# Side-chain swaps in a nanobody against a bacterial cupin domain

The starting design is a 126-residue nanobody (VHH) modelled against a bacterial quercetin 2,3-dioxygenase C-terminal cupin domain-containing protein, possibly a single domain of it.

Target sequence: MVPDREGIAPRYEQKTFPDADKRGRLRLVGSSDGRDGSVVIHQDVELFAAILNAGEQVTLPLSTGRKAWLQVVRGTVAMNGQELDVGDGAAIEGEPTLTATAKVDGTEILVFDLP

Starting nanobody: QVQLQESGGGLVMTGGSLRLSCAVSGRTDIHLVMAWFRQAPGKEREFVSGMFWYNGLSYSADSVKDRFTISRDKTKNTVYLQMNSLKPEDTAVYYCAASKFGINPDSPSTTLYDYWGQGTQVTVSS

Predicted complex (target, then binder):
Amino acid sequence: MVPDREGIAPRYEQKTFPDADKRGRLRLVGSSDGRDGSVVIHQDVELFAAILNAGEQVTLPLSTGRKAWLQVVRGTVAMNGQELDVGDGAAIEGEPTLTATAKVDGTEILVFDLP
Amino acid sequence: QVQLQESGGGLVMTGGSLRLSCAVSGRTDIHLVMAWFRQAPGKEREFVSGMFWYNGLSYSADSVKDRFTISRDKTKNTVYLQMNSLKPEDTAVYYCAASKFGINPDSPSTTLYDYWGQGTQVTVSS
């Protein structure tokens, strides 16, 4: 079983990532090698966090054969045209990119890049 | 870390072409966004063209989209800006920039780009 957001998210929350690092972009907060100050995840997973105001958009390219999961922590986002509210999550696969557009100020999302 | 070095600037006549290169060294993640900006004397740096490093999807500013093309060669770790039909108003220092975290590749905000080259001068004469 792939460790879900529970195992990865708690370790991310224990490490400080200033809001400024996450504004307007998908900040890498977890990775298999701990690069760029990210938390080491002992699995083939990368974890990103973003804080977006209404109308701001971020895009994550997806490697062939990989999947992504977007989790809404706060606010409302459109993921590749699908609207998601707080607490919602959605998977995407078979597409070249994940594009997230915030609908309200202070929207916060997590994005998992998965095998 | 990512390091960027531009080359290929110079003097060219109106209507001519020029190809800029940006050598990219260091770690190049799937999520790297590459962009060209330019700065004419007395003006602010402005977005020209940008792309995702991994898949090559690209975007250009409206003012240049019919004339300039961004591309890259992963085997040479190099980003290019092909500039055709050059005009005197294209005269500027051209900068290569990179963001290591996921941003839209058409982002005009310079504060979202973590790495910058030194710039290369392009001068278009009448």

Numbering runs sequentially along each chain rather than by an antibody scheme. All structures and binding outcomes here are computational predictions, untested by experiment.

The nanobody's CDR3 lies against target residues R25 to L28 and also reaches D36 and the strand carrying Q57 and T59. CDR2 rests on target T59, P61 and S63, while CDR1 meets R35, E46, F48, L60 and S63. Each step alters the template, meaning the best design so far, and is compared with it.

## Step 1: N104Y

N104, in the binder's CDR3, packs against target Q57 and hydrogen-bonds to Q57 and T59, including the T59 backbone. Tyrosine here is predicted to be severely damaging. The variant has no reliable pose, perhaps because a large ring cannot fit where the compact amide sits.

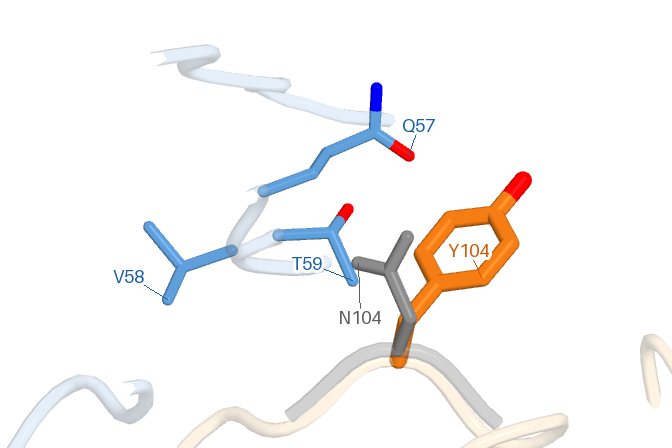
N104Y beside target Q57, V58 and T59, with the old side chain gray, the new one orange and target residues blue. Here and below, any dashes link polar atoms that lie close in one sampled model; the discussion ignores those that don't recur across predictions.

## Step 2: D29Y

In CDR1, D29 rests against target R35 and forms a salt bridge with it, although the like-charged target D36 is close. The tyrosine variant is a poorer predicted binder. Y29 only grazes both residues, suggesting that the salt bridge is worth more than relief from the repulsion.

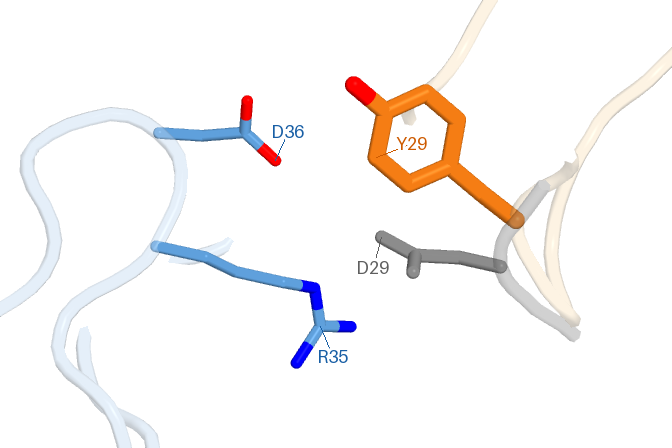
D29Y with target R35 and D36.

## Step 3: F101L, G102N and I103F

These swaps span three CDR3 neighbours. F101 packs against target R25, R27, L28 and D36, G102 makes a backbone-to-backbone hydrogen bond with L26, and I103 leans on R25. The predicted effect is strongly negative. No dependable pose emerges, and the loss cannot be assigned to any one swap.

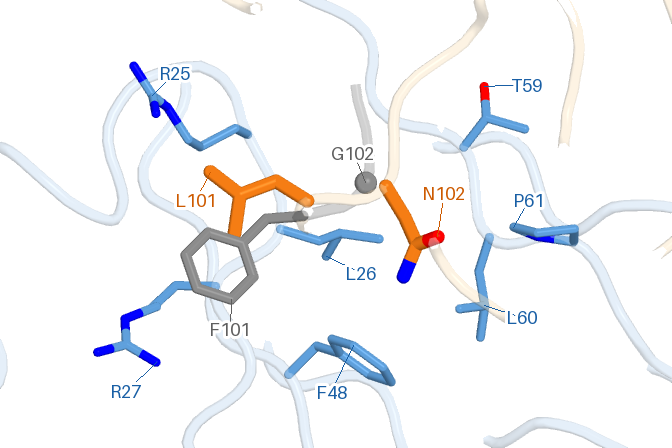
G102N and F101L among target R25, L26, R27, F48 and L60.

## Step 4: I103N

This swap changes only I103, the binder residue lying on target R25. The result is a far poorer predicted binder, with no trustworthy pose. Isoleucine may cover the aliphatic stem of the arginine, or support the CDR3 shape, in a way that polar asparagine cannot.

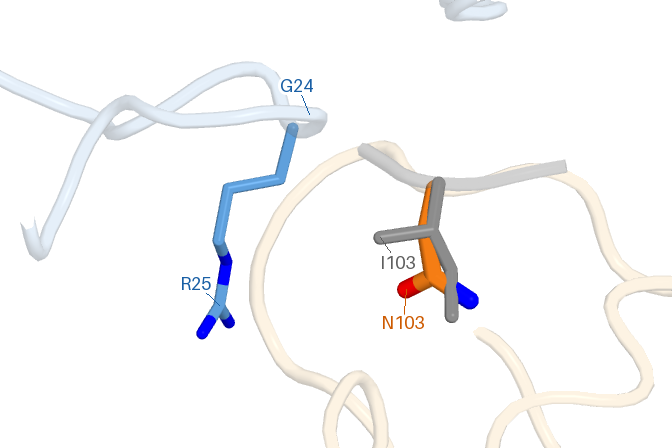
I103N next to target G24 and R25.

## Step 5: F52Y

F52 in CDR2 packs against target T59 and P61. Adding a hydroxyl is predicted to be damaging. Y52 keeps both contacts and hydrogen-bonds to T59, and binder I103 gains a backbone hydrogen bond to T59 as well. These contacts do not explain the decline.

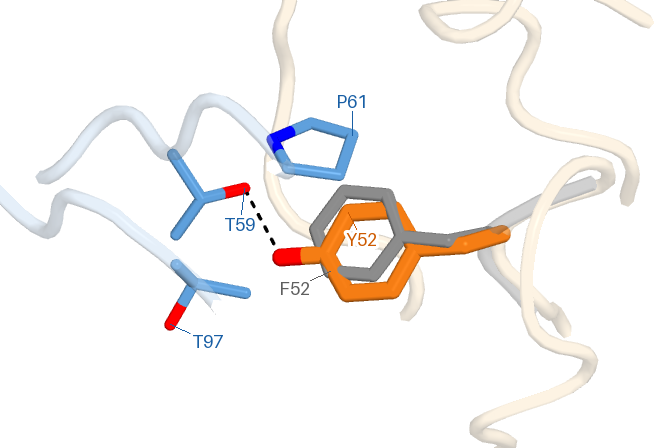
F52Y with target T59, P61 and T97.

## Step 6: I30L

The CDR1 residue I30 touches target S63. Leucine is predicted to be tolerated, with essentially no change, and the template stays as it is. L30 only brushes target P61, S63 and D113, so close packing here seems to matter little.

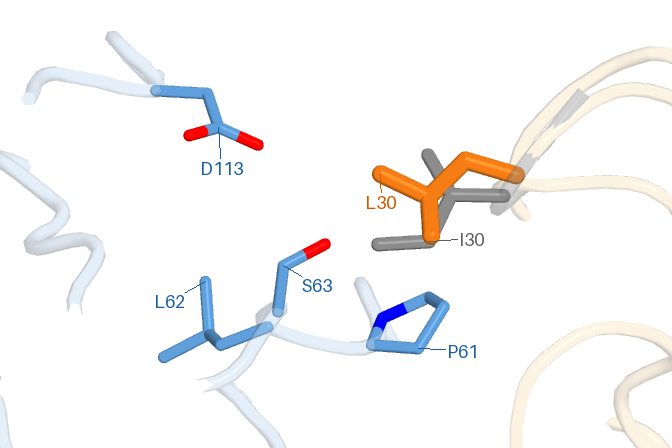
I30L near target P61, L62, S63 and D113.

## Step 7: S99T, F101L and G102Y

In CDR3, S99 skims target R25, F101 covers R25, R27, L28 and D36, and G102 bonds to the L26 backbone. Together the swaps are predicted to be highly damaging, and the binder cannot be placed reliably. As in step 3, the F101 ring is lost while position 102 grows considerably, so either could be responsible, as could the third swap.

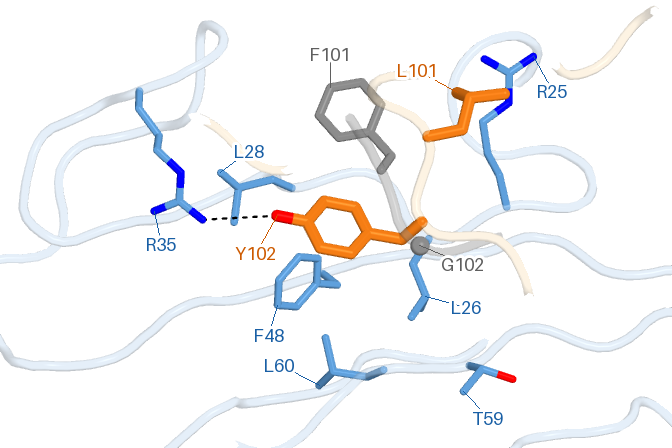
G102Y and F101L with target R25, L26, L28, F48 and L60.

## Step 8: G102A

Binder G102, which holds the backbone hydrogen bond to target L26, receives a methyl group. The variant is a better predicted binder and becomes the template. A102 keeps the bond and now packs against L26. Elsewhere, binder H31 gains contact with target P61 and loses its hydrogen bond to E46. The methyl probably fills a small hydrophobic gap, and may also stiffen the loop.

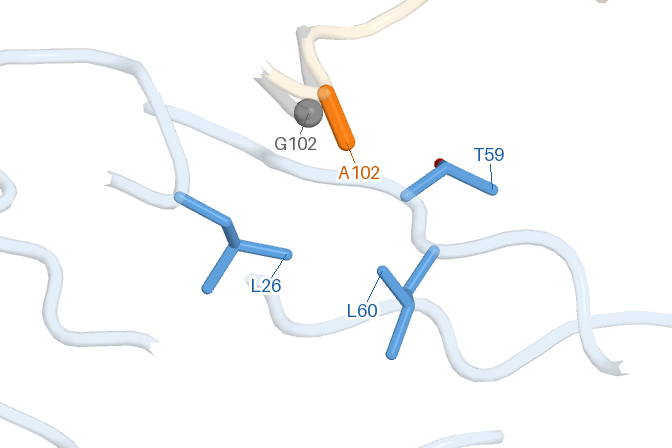
G102A beside target L26, T59 and L60.

## Step 9: N104S

In the new template, N104 packs against target Q57 and V58 and retains its hydrogen bonds to Q57 and T59. With serine, the predicted effect is negative. S104 still bonds to both residues, including the Q57 backbone, but loses the packing and the bond to the T59 backbone. In this setting, the shorter side chain appears to fit the strand less fully.

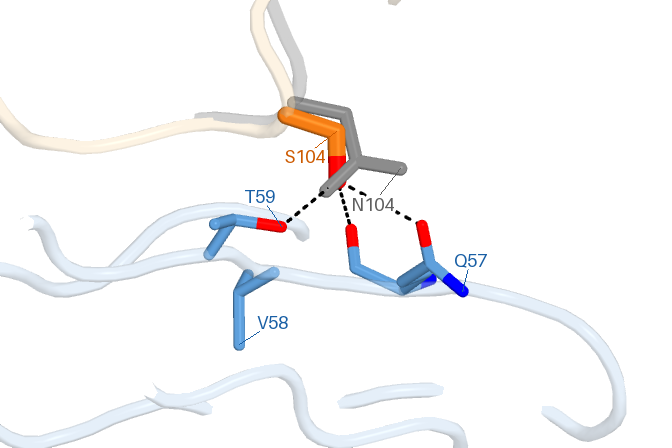
N104S against target Q57, V58 and T59.

## Step 10: D29Y, Y54L and N104S

One swap falls in each CDR. D29 pairs with target R35, Y54 rests on S63, and N104 engages Q57, V58 and T59. The combination is a much poorer predicted binder.

Y29 lies against target D36 with no salt bridge, L54 meets P61, and S104 bonds as in step 9. Binder K100 and F101 lose their packing on D36, while H31 trades P61 for its earlier bond to E46. D29Y and N104S have each been unfavorable alone and may account for the decline.

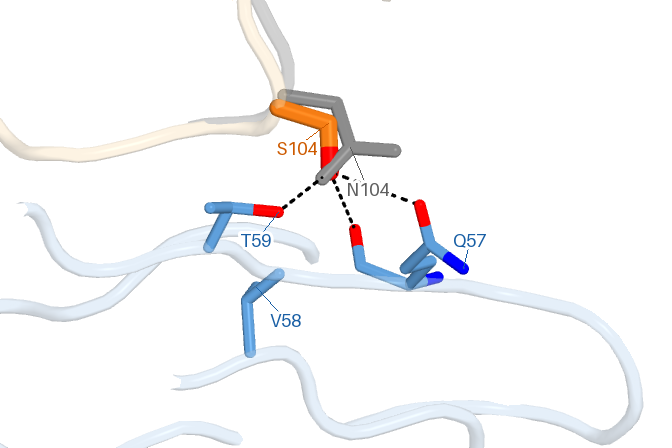
N104S, one of this step's swaps, with target Q57, V58 and T59.

## Step 11: D29Y

The swap at D29, the salt-bridge partner of target R35, is now made alone on the template carrying A102. Its predicted effect is sharply negative, larger than in step 2. No credible pose remains to inspect, but both results suggest that the carboxylate helps anchor CDR1.

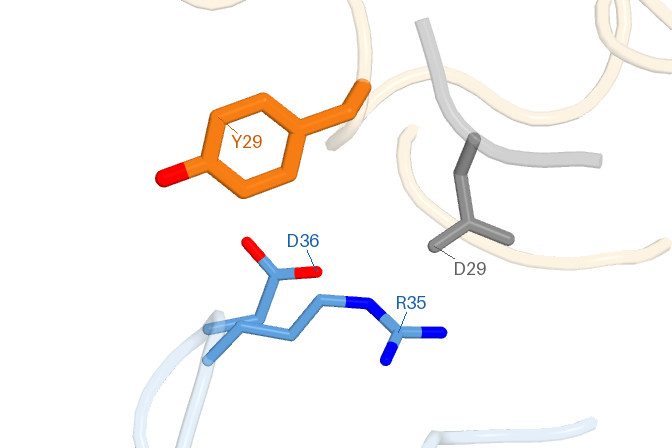
D29Y near target R35 and D36.

## Step 12: Y54L

Y54 in CDR2, which lies on target S63, is changed by itself. Leucine is predicted to be advantageous and joins A102 in the template. L54 packs against target P61 and L62, nonpolar partners that plausibly suit an aliphatic side chain. Its companion swaps evidently masked this benefit in step 10.

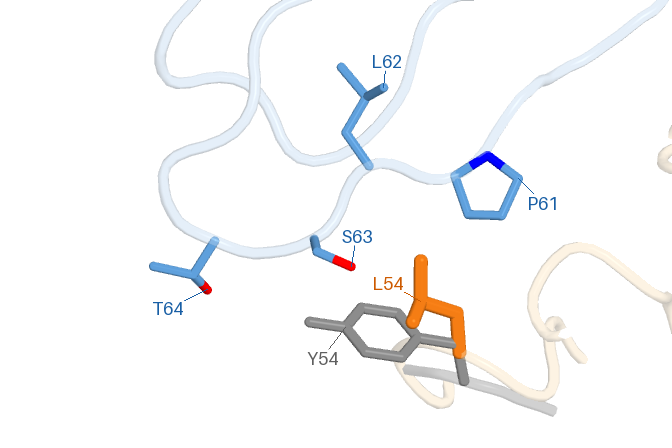
Y54L with target P61, L62, S63 and T64.

## Step 13: N104L

Leucine replaces the binder's N104, which contacts target Q57, V58 and T59. This gives a far poorer predicted binder without a reliable pose. Leucine is close to asparagine in size but its side chain cannot hydrogen-bond, suggesting that this site needs polarity as well as compactness.

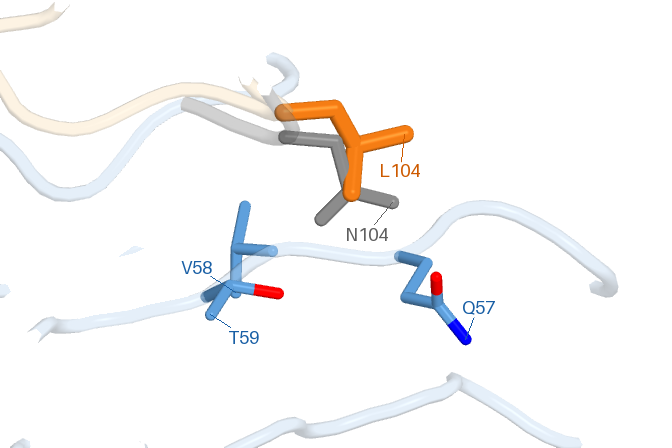
N104L beside target Q57, V58 and T59.

## Step 14: F52N, L54F and F101D

Binder F52 packs against target T59 and P61, L54 against P61 and L62, and F101 against R25, R27, L28 and D36. The set is predicted to be severely damaging, and the pose is uncertain. Two hydrophobic contacts become polar, and D101 could repel target D36 despite the nearby arginines, but the individual effects are unresolved.

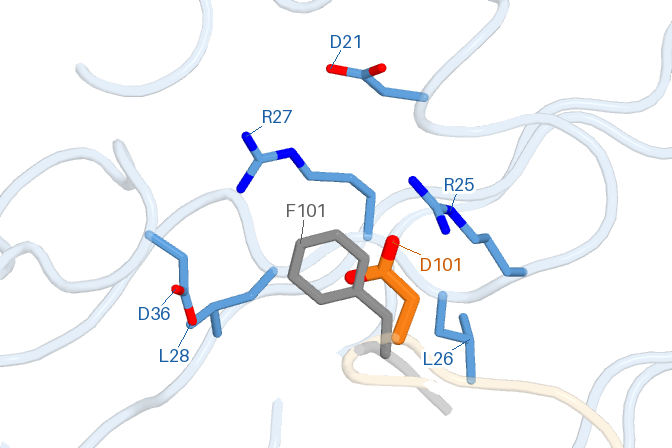
F101D laid onto the template's pose, with target D21, R25, L26, R27, L28 and D36.

## Step 15: F52L, L57I and N104S

In CDR2, F52 covers target T59 and P61, and L57 touches target P96. In CDR3, N104 engages target Q57, V58 and T59. The predicted effect is positive, and all three swaps enter the template.

L52 and I57 keep their predecessors' partners, while S104 packs against and hydrogen-bonds to Q57. The contacts offer no clear explanation for the gain. Since N104S was unfavorable alone, the CDR2 swaps may outweigh it or change its surroundings, but none can be credited individually.

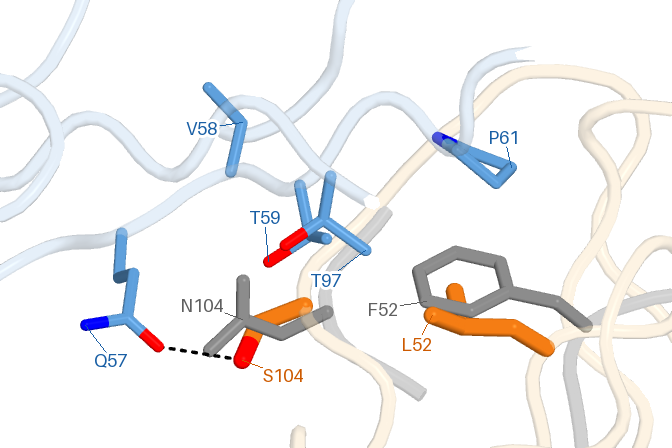
N104S and F52L with target Q57, V58, T59, P61 and T97.

## The resulting design

The best design overall carries F52L, Y54L, L57I, G102A and N104S. It is a far better predicted binder than the start, with a confidently modelled interface.

Final nanobody: QVQLQESGGGLVMTGGSLRLSCAVSGRTDIHLVMAWFRQAPGKEREFVSGMLWLNGISYSADSVKDRFTISRDKTKNTVYLQMNSLKPEDTAVYYCAASKFAISPDSPSTTLYDYWGQGTQVTVSS

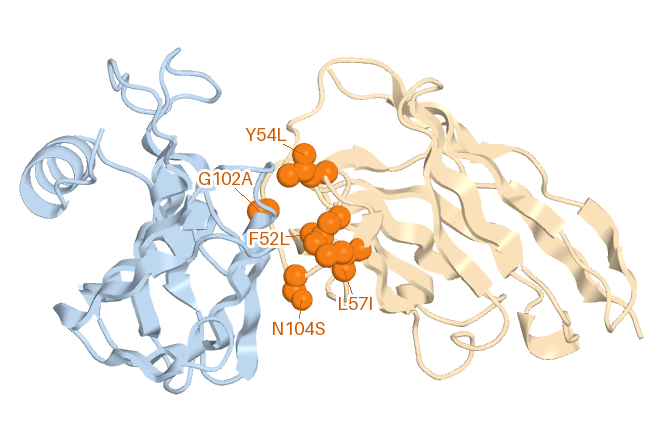
The whole final complex, with the target pale blue, the binder pale orange and side chains that differ from the start as orange spheres.

## What the target wants from a binder

The predictions favor a CDR3 fitted closely to target R25 through L28. Binder position 102 suits alanine, which keeps the L26 backbone bond and, in the final model, packs against L26 and L60. Position 103 favors hydrophobic isoleucine over asparagine. F101 is worth retaining for its broad contacts, although it was only replaced alongside other swaps. Position 104 calls for a small hydrogen-bonding residue facing target Q57: asparagine, or serine together with L52 and I57.

In CDR2, the predictions favor aliphatic side chains against target P61, L62 and P96, with the clearest evidence for L54. In CDR1, they favor acidic D29 opposite target R35, while position 30 accepts isoleucine or leucine. Salt bridges from binder K100 to target D36 and binder D114 to target R25 persist, but were not tested.

The predictions argue against tyrosine at binder positions 29, 52 and 104, leucine at 104 and asparagine at 103. Combinations that remove F101, including those that put a large residue at 102, are also disfavored.